In the patch considered here, one residue stands apart: a lone glutamate on a helix, surrounded mostly by leucine, valine, alanine and phenylalanine. It is the only acidic side chain in a largely greasy site. The target is the C-terminal domain of the DNA-directed RNA polymerase alpha subunit from Caballeronia, a domain that in bacteria helps the polymerase engage promoter DNA and regulatory proteins. The binder is a nanobody. Its structures and the rankings of its variants were all computed, and no experiment stands behind them.

Target sequence: MTSEKRNYARPTRASLHLSKRVCTALDRAGLRTVDQIVTRSPRALLRSAGLGHRSVLEIEVALALFGLTLSSTEDEPNEQDR
Starting nanobody: QVQLQESGGGLVQAGGSLRLSCAASGNISSIIVTGWYRQAPGKEREFVASIPRSGITGYADSVKGRFTISRDNAKNTVYLQMNSLKPEDTAVYYCAVFQRRYYLFPGLSIYWGQGTQVTVSS

In silico complex, binder last:
């Protein structure tokens, strides 16, 4: 039975080097960690205060540099999300 | 639209090396990030390495110091040099590109390669 770790640490939000304006908006939305940010879809972020199209793209590019993407859905699918 | 062709996988002894290639064609000017991912049997696909159009490359902790991602812009090809391979590196390796949509919507599109098998025997 292999003992390779099942999870690996995500980069910190600070490691994304996001602009201060984007970081302020993320703080306002309660999205202080990368784990929290990746639970949101691009559309959900657009509906958050202070995040426009440029800000969401900035977040997406920064995440992509670490091989991460935003969620494809707003909800966390448990099984059959209807 | 972009098309990806992966190559370079194979069987190798532990401690050995392989170089994977991901050649891109088609609408390549909109590619923002190219990355390598892998999926072992019974496990979820995981990030390995990424290279942006400009900026700093990224690596998963499990491969830092052993793998190197690079790009040849003249050939529109991204490489993954894998050294000091371990049996734990055995997986199907996928190239993926993150591409800006031509239309100004939020969201990057991801296009995946077909995958290439890497098998590291002990």
């Amino acid at each position: 039975m292999t003992s390779e770790k099942r999870n690996y640490a995500r980069p910190t939000r600070a490691s994304l080097h996001l602009s201060k304006r984007v970081c302020t908006a993320l703080d306002r939305a309660g999205l202080r960690t990368v784990d929290q940010i990746v639970t949101r879809s691009p559309r959900a972020l657009l509906r958050s205060a202070g995040l426009g199209h440029r800000s969401v793209l900035e977040i997406e590019v920064a995440l992509a540099l670490f091989g991460l993407t935003l969620s494809s859905t707003e909800d966390e699918p448990n099984e059959q999300d209807r | 639209q972009v098309q990806l062709q992966e190559s370079g996988g194979g069987l190798v002894q532990a401690g050995g090396s392989l170089r994977l290639s991901c050649a891109a064609s088609g609408n390549i000017s909109s590619i923002i990030v190219t990355g390598w991912y892998r999926q072992a049997p019974g496990k979820e696909r995981e990030f390995v390495a990424s290279i942006p159009r400009s900026g700093i490359t990224g690596y998963a902790d499990s491969v830092k110091g052993r793998f190197t991602i690079s790009r040849d812009n003249a050939k529109n090809t991204v490489y993954l040099q894998m050294n000091s391979l371990k049996p734990e590196d055995t997986a199907v390796y996928y190239c993926a590109v993150f591409q800006r949509r031509y239309y100004l919507f939020p969201g990057l599109s991801i296009y995946w390669g077909q995958g290439t098998q890497v098998t590291v025997s002990s």

Residues are numbered sequentially along each chain as shown. The glutamate is target E60. In the starting model, the backbones of binder G107 and L108, both in CDR3, hydrogen-bonded to it. Around that anchor, binder V33 (CDR1) and F98 (CDR3) rested on target A64, and P106 (CDR3) sat against target P42 and L46. Framework residue F47 covered target F66. In CDR2, the S50 side chain hydrogen-bonded to the backbone of target L65, which P52 also touched. Each variant below was compared with the best design so far, called the reference.

Variant 1: I110M

I110, late in CDR3, lay against target T69, a loop residue at the edge of the site. The substitution exchanged a branched hydrophobic side chain for a longer, more flexible one. It was predicted to be harmless, with no real change in rank, and the reference stayed as it was. M110 made no lasting contact with the target, which suggests that the touch on T69 had contributed little.

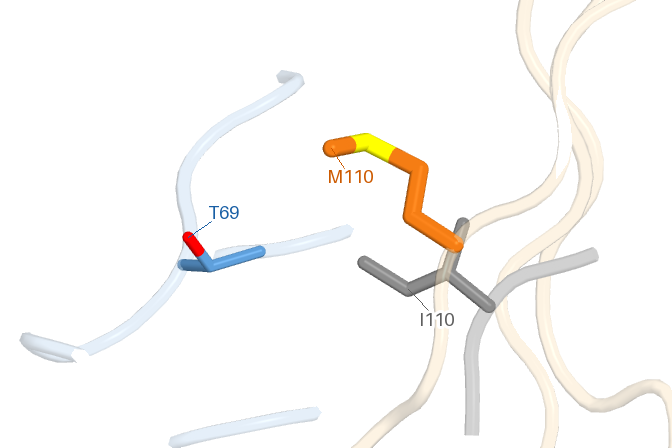
Close-up of I110M, with the old side chain in gray, the new one in orange and target residue T69 in blue. In every panel, a dashed line is a polar contact in that particular model; the discussion ignores those that don't recur across predictions.

Variant 2: G107S

G107, in CDR3, gave a backbone hydrogen bond to target E60. Serine added a small polar side chain there. The variant scored level with the reference, which was kept. S107 was left only grazing E60, without the hydrogen bond, while the nanobody shifted and binder R100 came to rest on target L57. That new contact may have offset the lost one.

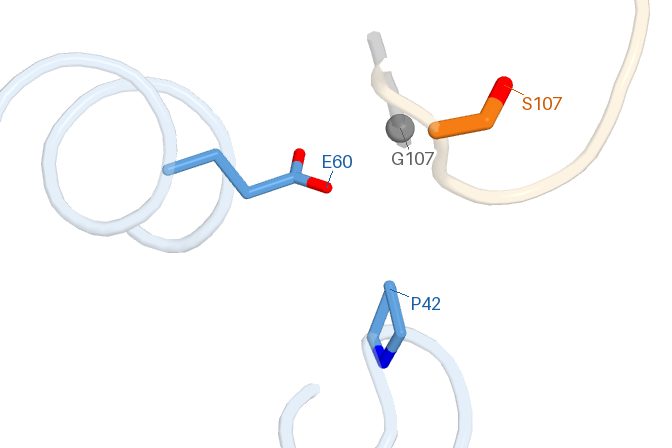
Close-up of G107S, with target residues P42 and E60.

Variant 3: P52A

P52, in CDR2, sat against target L65. Alanine is smaller and lacks proline's rigid ring. The result was a predicted gain, and A52 was carried forward into the new reference. A52 still touched L65, but the nanobody resettled: binder I56 now reached L65 too, and L108 packed on target L57 and V61. The smaller side chain probably let its neighbors come closer.

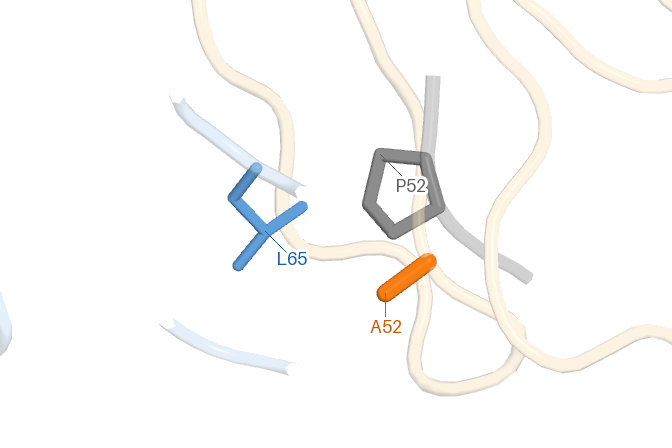
Close-up of P52A, with target residue L65.

Variant 4: F105E

F105, in CDR3, packed against target R43, a positively charged residue. The substitution replaced an aromatic ring with an acid. It was predicted to be neither helpful nor harmful, and F105 was retained. E105 formed a salt bridge with R43, as opposite charges would allow, but binder L108 lost its contacts with target L57 and V61. The gain in charge pairing was perhaps cancelled by that lost packing.

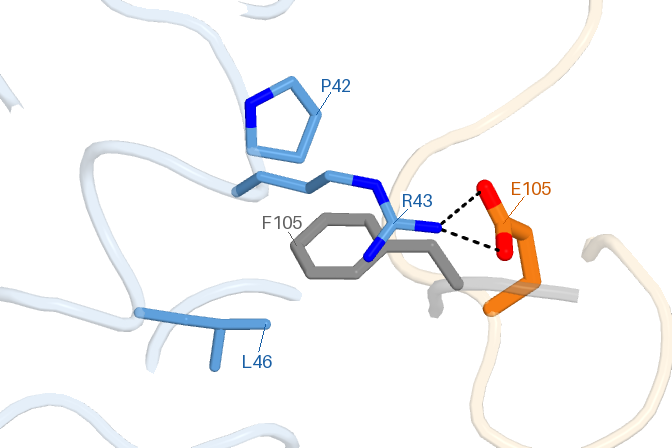
Close-up of F105E, with target residues P42, R43 and L46.

Variant 5: F105L and P106F

Two neighbors in CDR3 changed together. F105 packed on target R43, and P106 on target H53. The pair ranked about even with the reference, so neither substitution was kept. L105 lost its steady contact, whereas F106 spread over target P42, R43, L46, H53 and V56. The larger aromatic surface at 106 brought many more contacts but no predicted benefit, and the pair does not show whether one change masked the other.

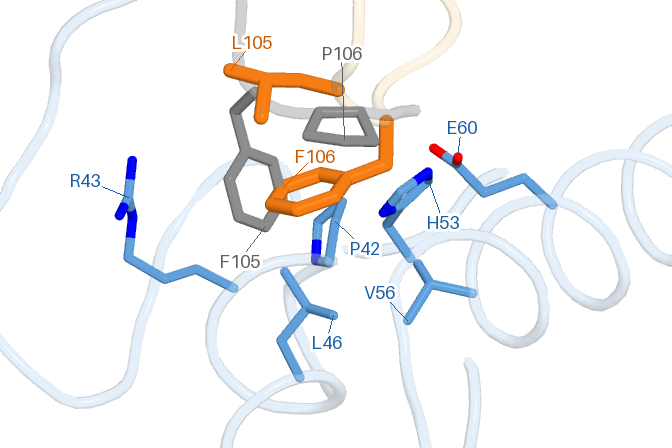
Close-up of P106F and F105L, with target residues P42, R43, L46, H53, V56 and E60.

Variant 6: I56R

I56, in CDR2, packed on target L65. Arginine put a long, positively charged side chain in its place. This variant scored far above the reference, and R56 was carried forward. The R56 side chain hydrogen-bonded to the backbone of target L16 while still lying along L65. The nanobody also shifted, bringing binder I32 onto target L57 and V33 onto V61; S50 moved its hydrogen bond from the backbone of L65 to that of A64, and L108 let go of V61. The likely advantage of arginine is that it combines polar reach with enough length to keep the hydrophobic contact.

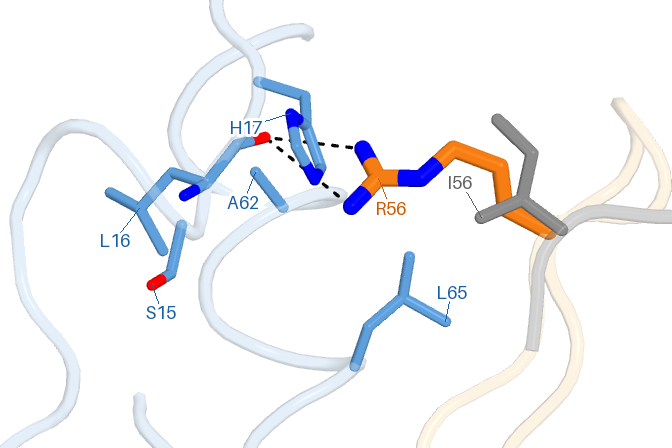
Close-up of I56R, with target residues S15, L16, H17, A62 and L65.

Variant 7: I32F

I32, in CDR1, packed on target L57 and V61. Phenylalanine kept the position hydrophobic but made it aromatic and larger. The substitution was predicted to be helpful, and F32 joined the reference. The modelled contacts do not explain why: F32 touched L57 but no longer V61, and binder R100 also lost its contact with L57.

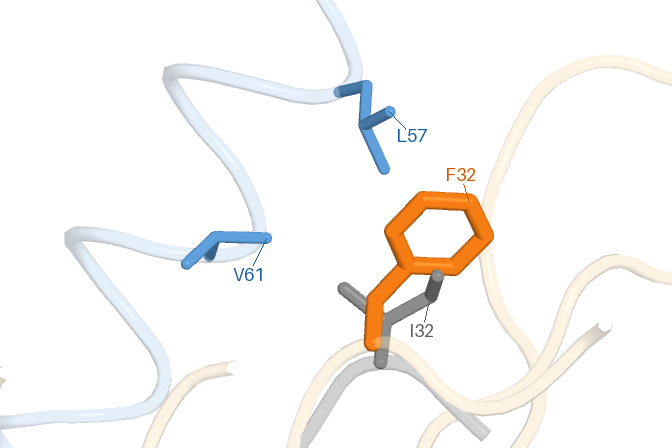
Close-up of I32F, with target residues L57 and V61.

Variant 8: L108I

L108, in CDR3, packed on target L57 and E60, and its backbone hydrogen-bonded to E60. Isoleucine has the same size and a similar greasiness, but branches closer to the backbone. The variant scored far below the reference, and L108 was retained. Yet I108 kept the hydrogen bond and both packing contacts, and added V61. Binder F32 also gained V61, and S50 moved its hydrogen bond from the backbone of A64 to that of L65, which it now also packed against. Nothing in these contacts accounts for so large a predicted loss.

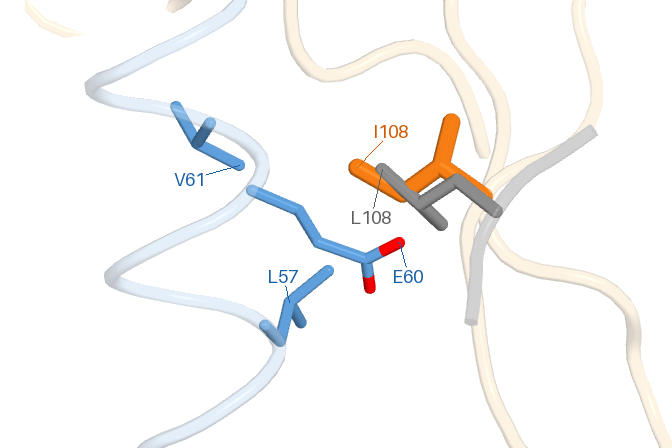
Close-up of L108I, with target residues L57, E60 and V61.

Variant 9: G58R and F98P

G58, in CDR2, only skimmed target L65, while F98, in CDR3, packed on target A64 and T69. Together, the substitutions brought a large predicted loss, and neither was kept. R58 hydrogen-bonded to the backbones of target A9 and F66 and packed on F66, but it also lay near target R10, which carries the same charge. P98 moved to L65, giving up A64 and T69. The nanobody shifted, F32 lost L57, and S50 lost its hydrogen bond to the A64 backbone. Like charges and a missing aromatic ring are both plausible causes, and this pair cannot separate them.

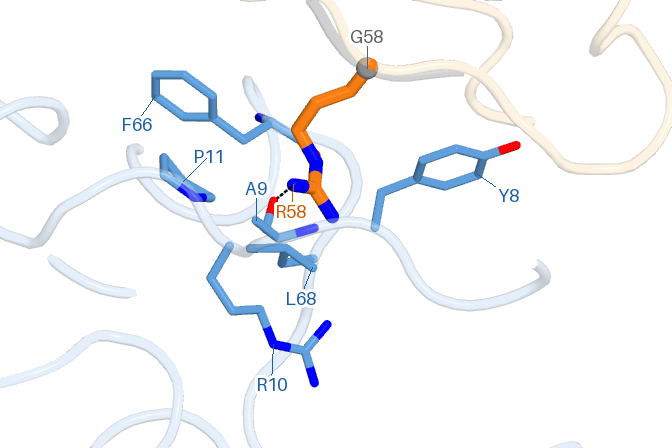
Close-up of G58R, with the old binder laid onto the new pose and target residues Y8, A9, R10, P11, F66 and L68.

Variant 10: A52T

A52, in CDR2, lightly touched target V61 and L65. Threonine added bulk and a hydroxyl group. The outcome was a predicted loss, and A52 was retained. T52 actually packed more fully on V61 and L65, F32 gained V61, and S50 hydrogen-bonded to the L65 backbone. More contact did not mean a better rank; as proline had also done worse than alanine here, position 52 may simply favor a small side chain.

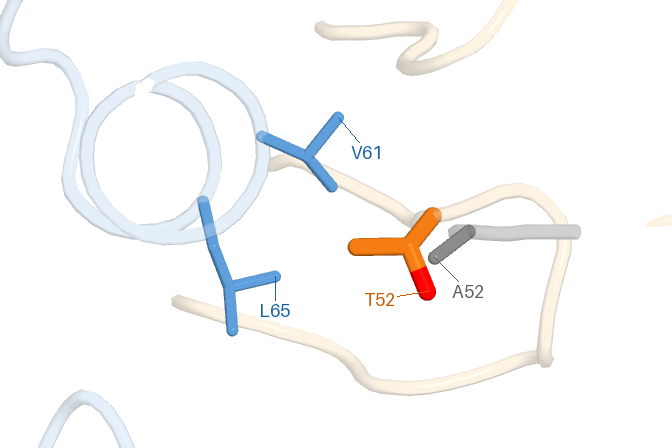
Close-up of A52T, with target residues V61 and L65.

Variant 11: R56I

The R56 side chain hydrogen-bonded to the backbones of target S15 and L16 and packed on H17 and L65. This substitution restored the starting isoleucine, now alongside F32. The variant scored below the reference, and R56 was retained. I56 kept only L65. The nanobody shifted, and S50 gained packing on L65 and a hydrogen bond to its backbone, evidently not enough to compensate. Isoleucine's side chain cannot hydrogen-bond, which probably explains much of the loss.

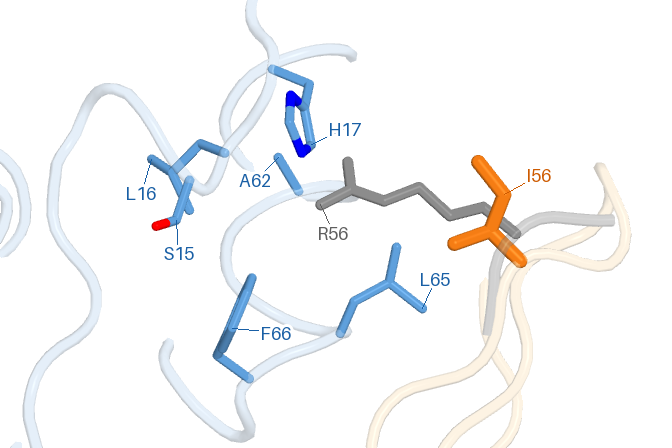
Close-up of R56I, with target residues S15, L16, H17, A62, L65 and F66.

Variant 12: G58V and F105M

G58 skimmed target L65, and F105 skimmed R43. Valine gave position 58 a compact hydrophobic side chain, and methionine gave 105 a flexible one. The pair brought a predicted gain, and both substitutions were carried forward. V58 packed on target L65 and F66, and M105 on R43. F32 regained V61, V33 reached L65 and Y37 met G67, while S50 lost its hydrogen bond to the A64 backbone. Added hydrophobic contact is a reasonable explanation, but the credit cannot yet be divided.

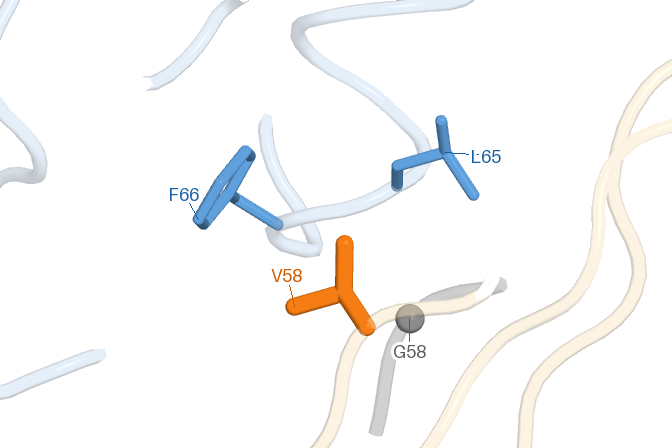
Close-up of G58V, with target residues L65 and F66.

Variant 13: V58G

V58 packed on target L65 and F66. This substitution removed its side chain and left M105 in place. It was predicted to be harmful, and V58 was retained. G58 fell back to a slight touch on L65, and V33 lost L65 as well. Valine therefore mattered to the reference's rank, probably through its hydrophobic cover; what M105 added remains unknown.

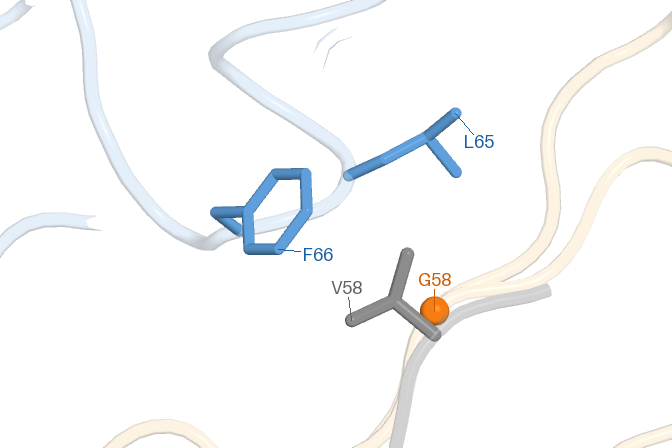
Close-up of V58G, with target residues L65 and F66.

Variant 14: S50I and R56I

Both residues lie in CDR2. The S50 side chain hydrogen-bonded to the backbone of target L65 and packed on that residue; the R56 side chain hydrogen-bonded to the L16 backbone and packed on H17 and L65. With two isoleucines, the variant scored far below the reference, and neither was kept. The nanobody adopted a different placement, with I50 on V61 and L65 and I56 only brushing L57. Two polar side chains had gone, a likely cause, though the share due to S50I was not isolated.

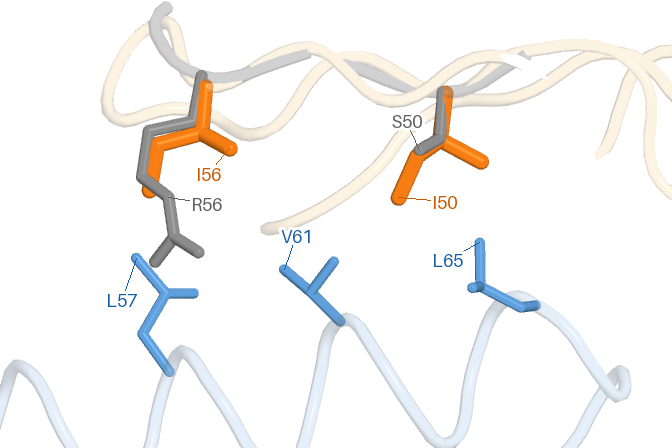
Close-up of R56I and S50I, with the old binder laid onto the new pose and target residues L57, V61 and L65.

Variant 15: V33A and G107L

V33, in CDR1, packed on target V61, A64 and L65, and the G107 backbone hydrogen-bonded to E60. The pair caused a large predicted loss, and the reference stood. A33 barely reached L65, and L107 lost the hydrogen bond to E60. F98 also let go of G67 and T69, although R56 gained a hydrogen bond to H17. Lost hydrophobic surface at 33 may have contributed, but the two effects were not separated.

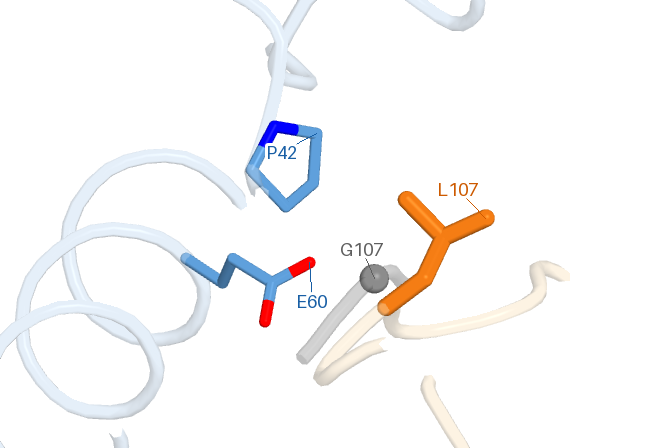
Close-up of G107L, with target residues P42 and E60.

Variant 16: R56G

R56 again hydrogen-bonded through its side chain to the backbone of target L16 and packed on H17 and L65. Glycine removed that side chain entirely. The variant was predicted to be strongly harmful, and R56 was retained. The model no longer placed the nanobody convincingly on the target, so no new contacts can be read from it. The loss of both the polar and the packing roles of arginine is the probable reason.

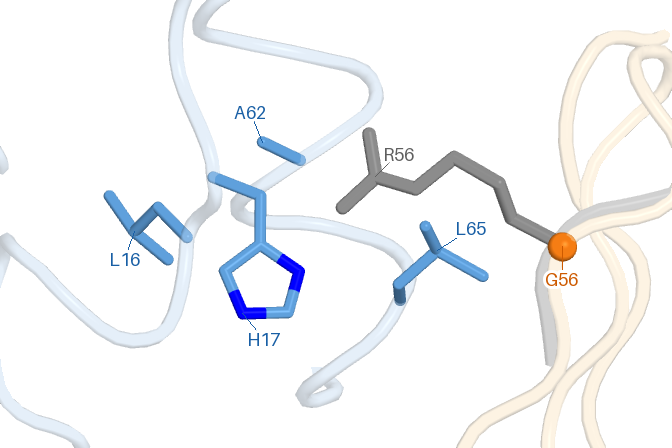
Close-up of R56G, with the variant laid onto the earlier design's pose and target residues L16, H17, A62 and L65.

Final design

The best design overall was the one from variant 12, which carried I32F, P52A, I56R, G58V and F105M. It ranked far above the starting nanobody, with a confidently predicted interface.

Final nanobody: QVQLQESGGGLVQAGGSLRLSCAASGNISSIFVTGWYRQAPGKEREFVASIARSGRTVYADSVKGRFTISRDNAKNTVYLQMNSLKPEDTAVYYCAVFQRRYYLMPGLSIYWGQGTQVTVSS

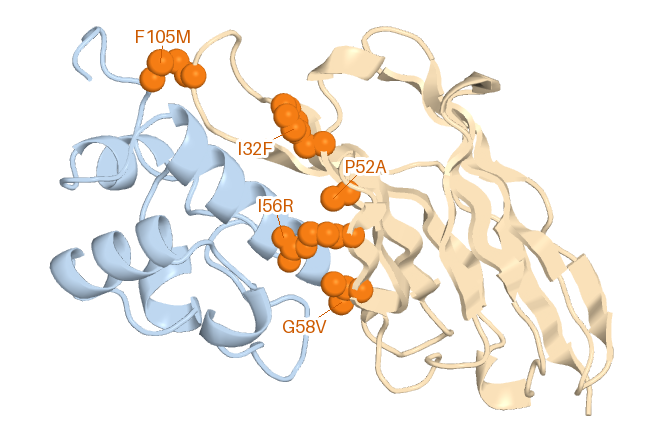
The whole final complex, with the target in pale blue, the binder in pale orange and the side chains that differ from the start as orange spheres.

What this site favors

The predictions favored a binder that covers the greasy helix around target L57, V61, A64 and L65 while meeting the polar groups at its margins. Position 56 gave the clearest lesson: arginine, long and able to hydrogen-bond, outranked isoleucine in both directions, and glycine did far worse. Position 52 favored small alanine over proline or threonine. Position 58 favored valine over glycine; arginine there was tested only alongside F98P, so its own effect is unknown. Position 32 favored phenylalanine over isoleucine, and 108 strongly favored leucine over isoleucine, for reasons the contacts do not reveal.

Elsewhere the evidence is softer. V33, S50 and F98 contributed hydrophobic contact or hydrogen bonding in the final model, but each was changed only alongside another residue, so keeping them is the cautious choice. G107 tolerated serine, while leucine appeared only in a failing pair. Positions 105 and 110 seemed permissive, and a salt bridge to target R43 brought no predicted gain. The changes to avoid are losing the arginine at 56, adding bulk at 52 and replacing L108 with isoleucine. It is also unwise to judge a variant by its contacts alone, since several gained contacts without ranking higher.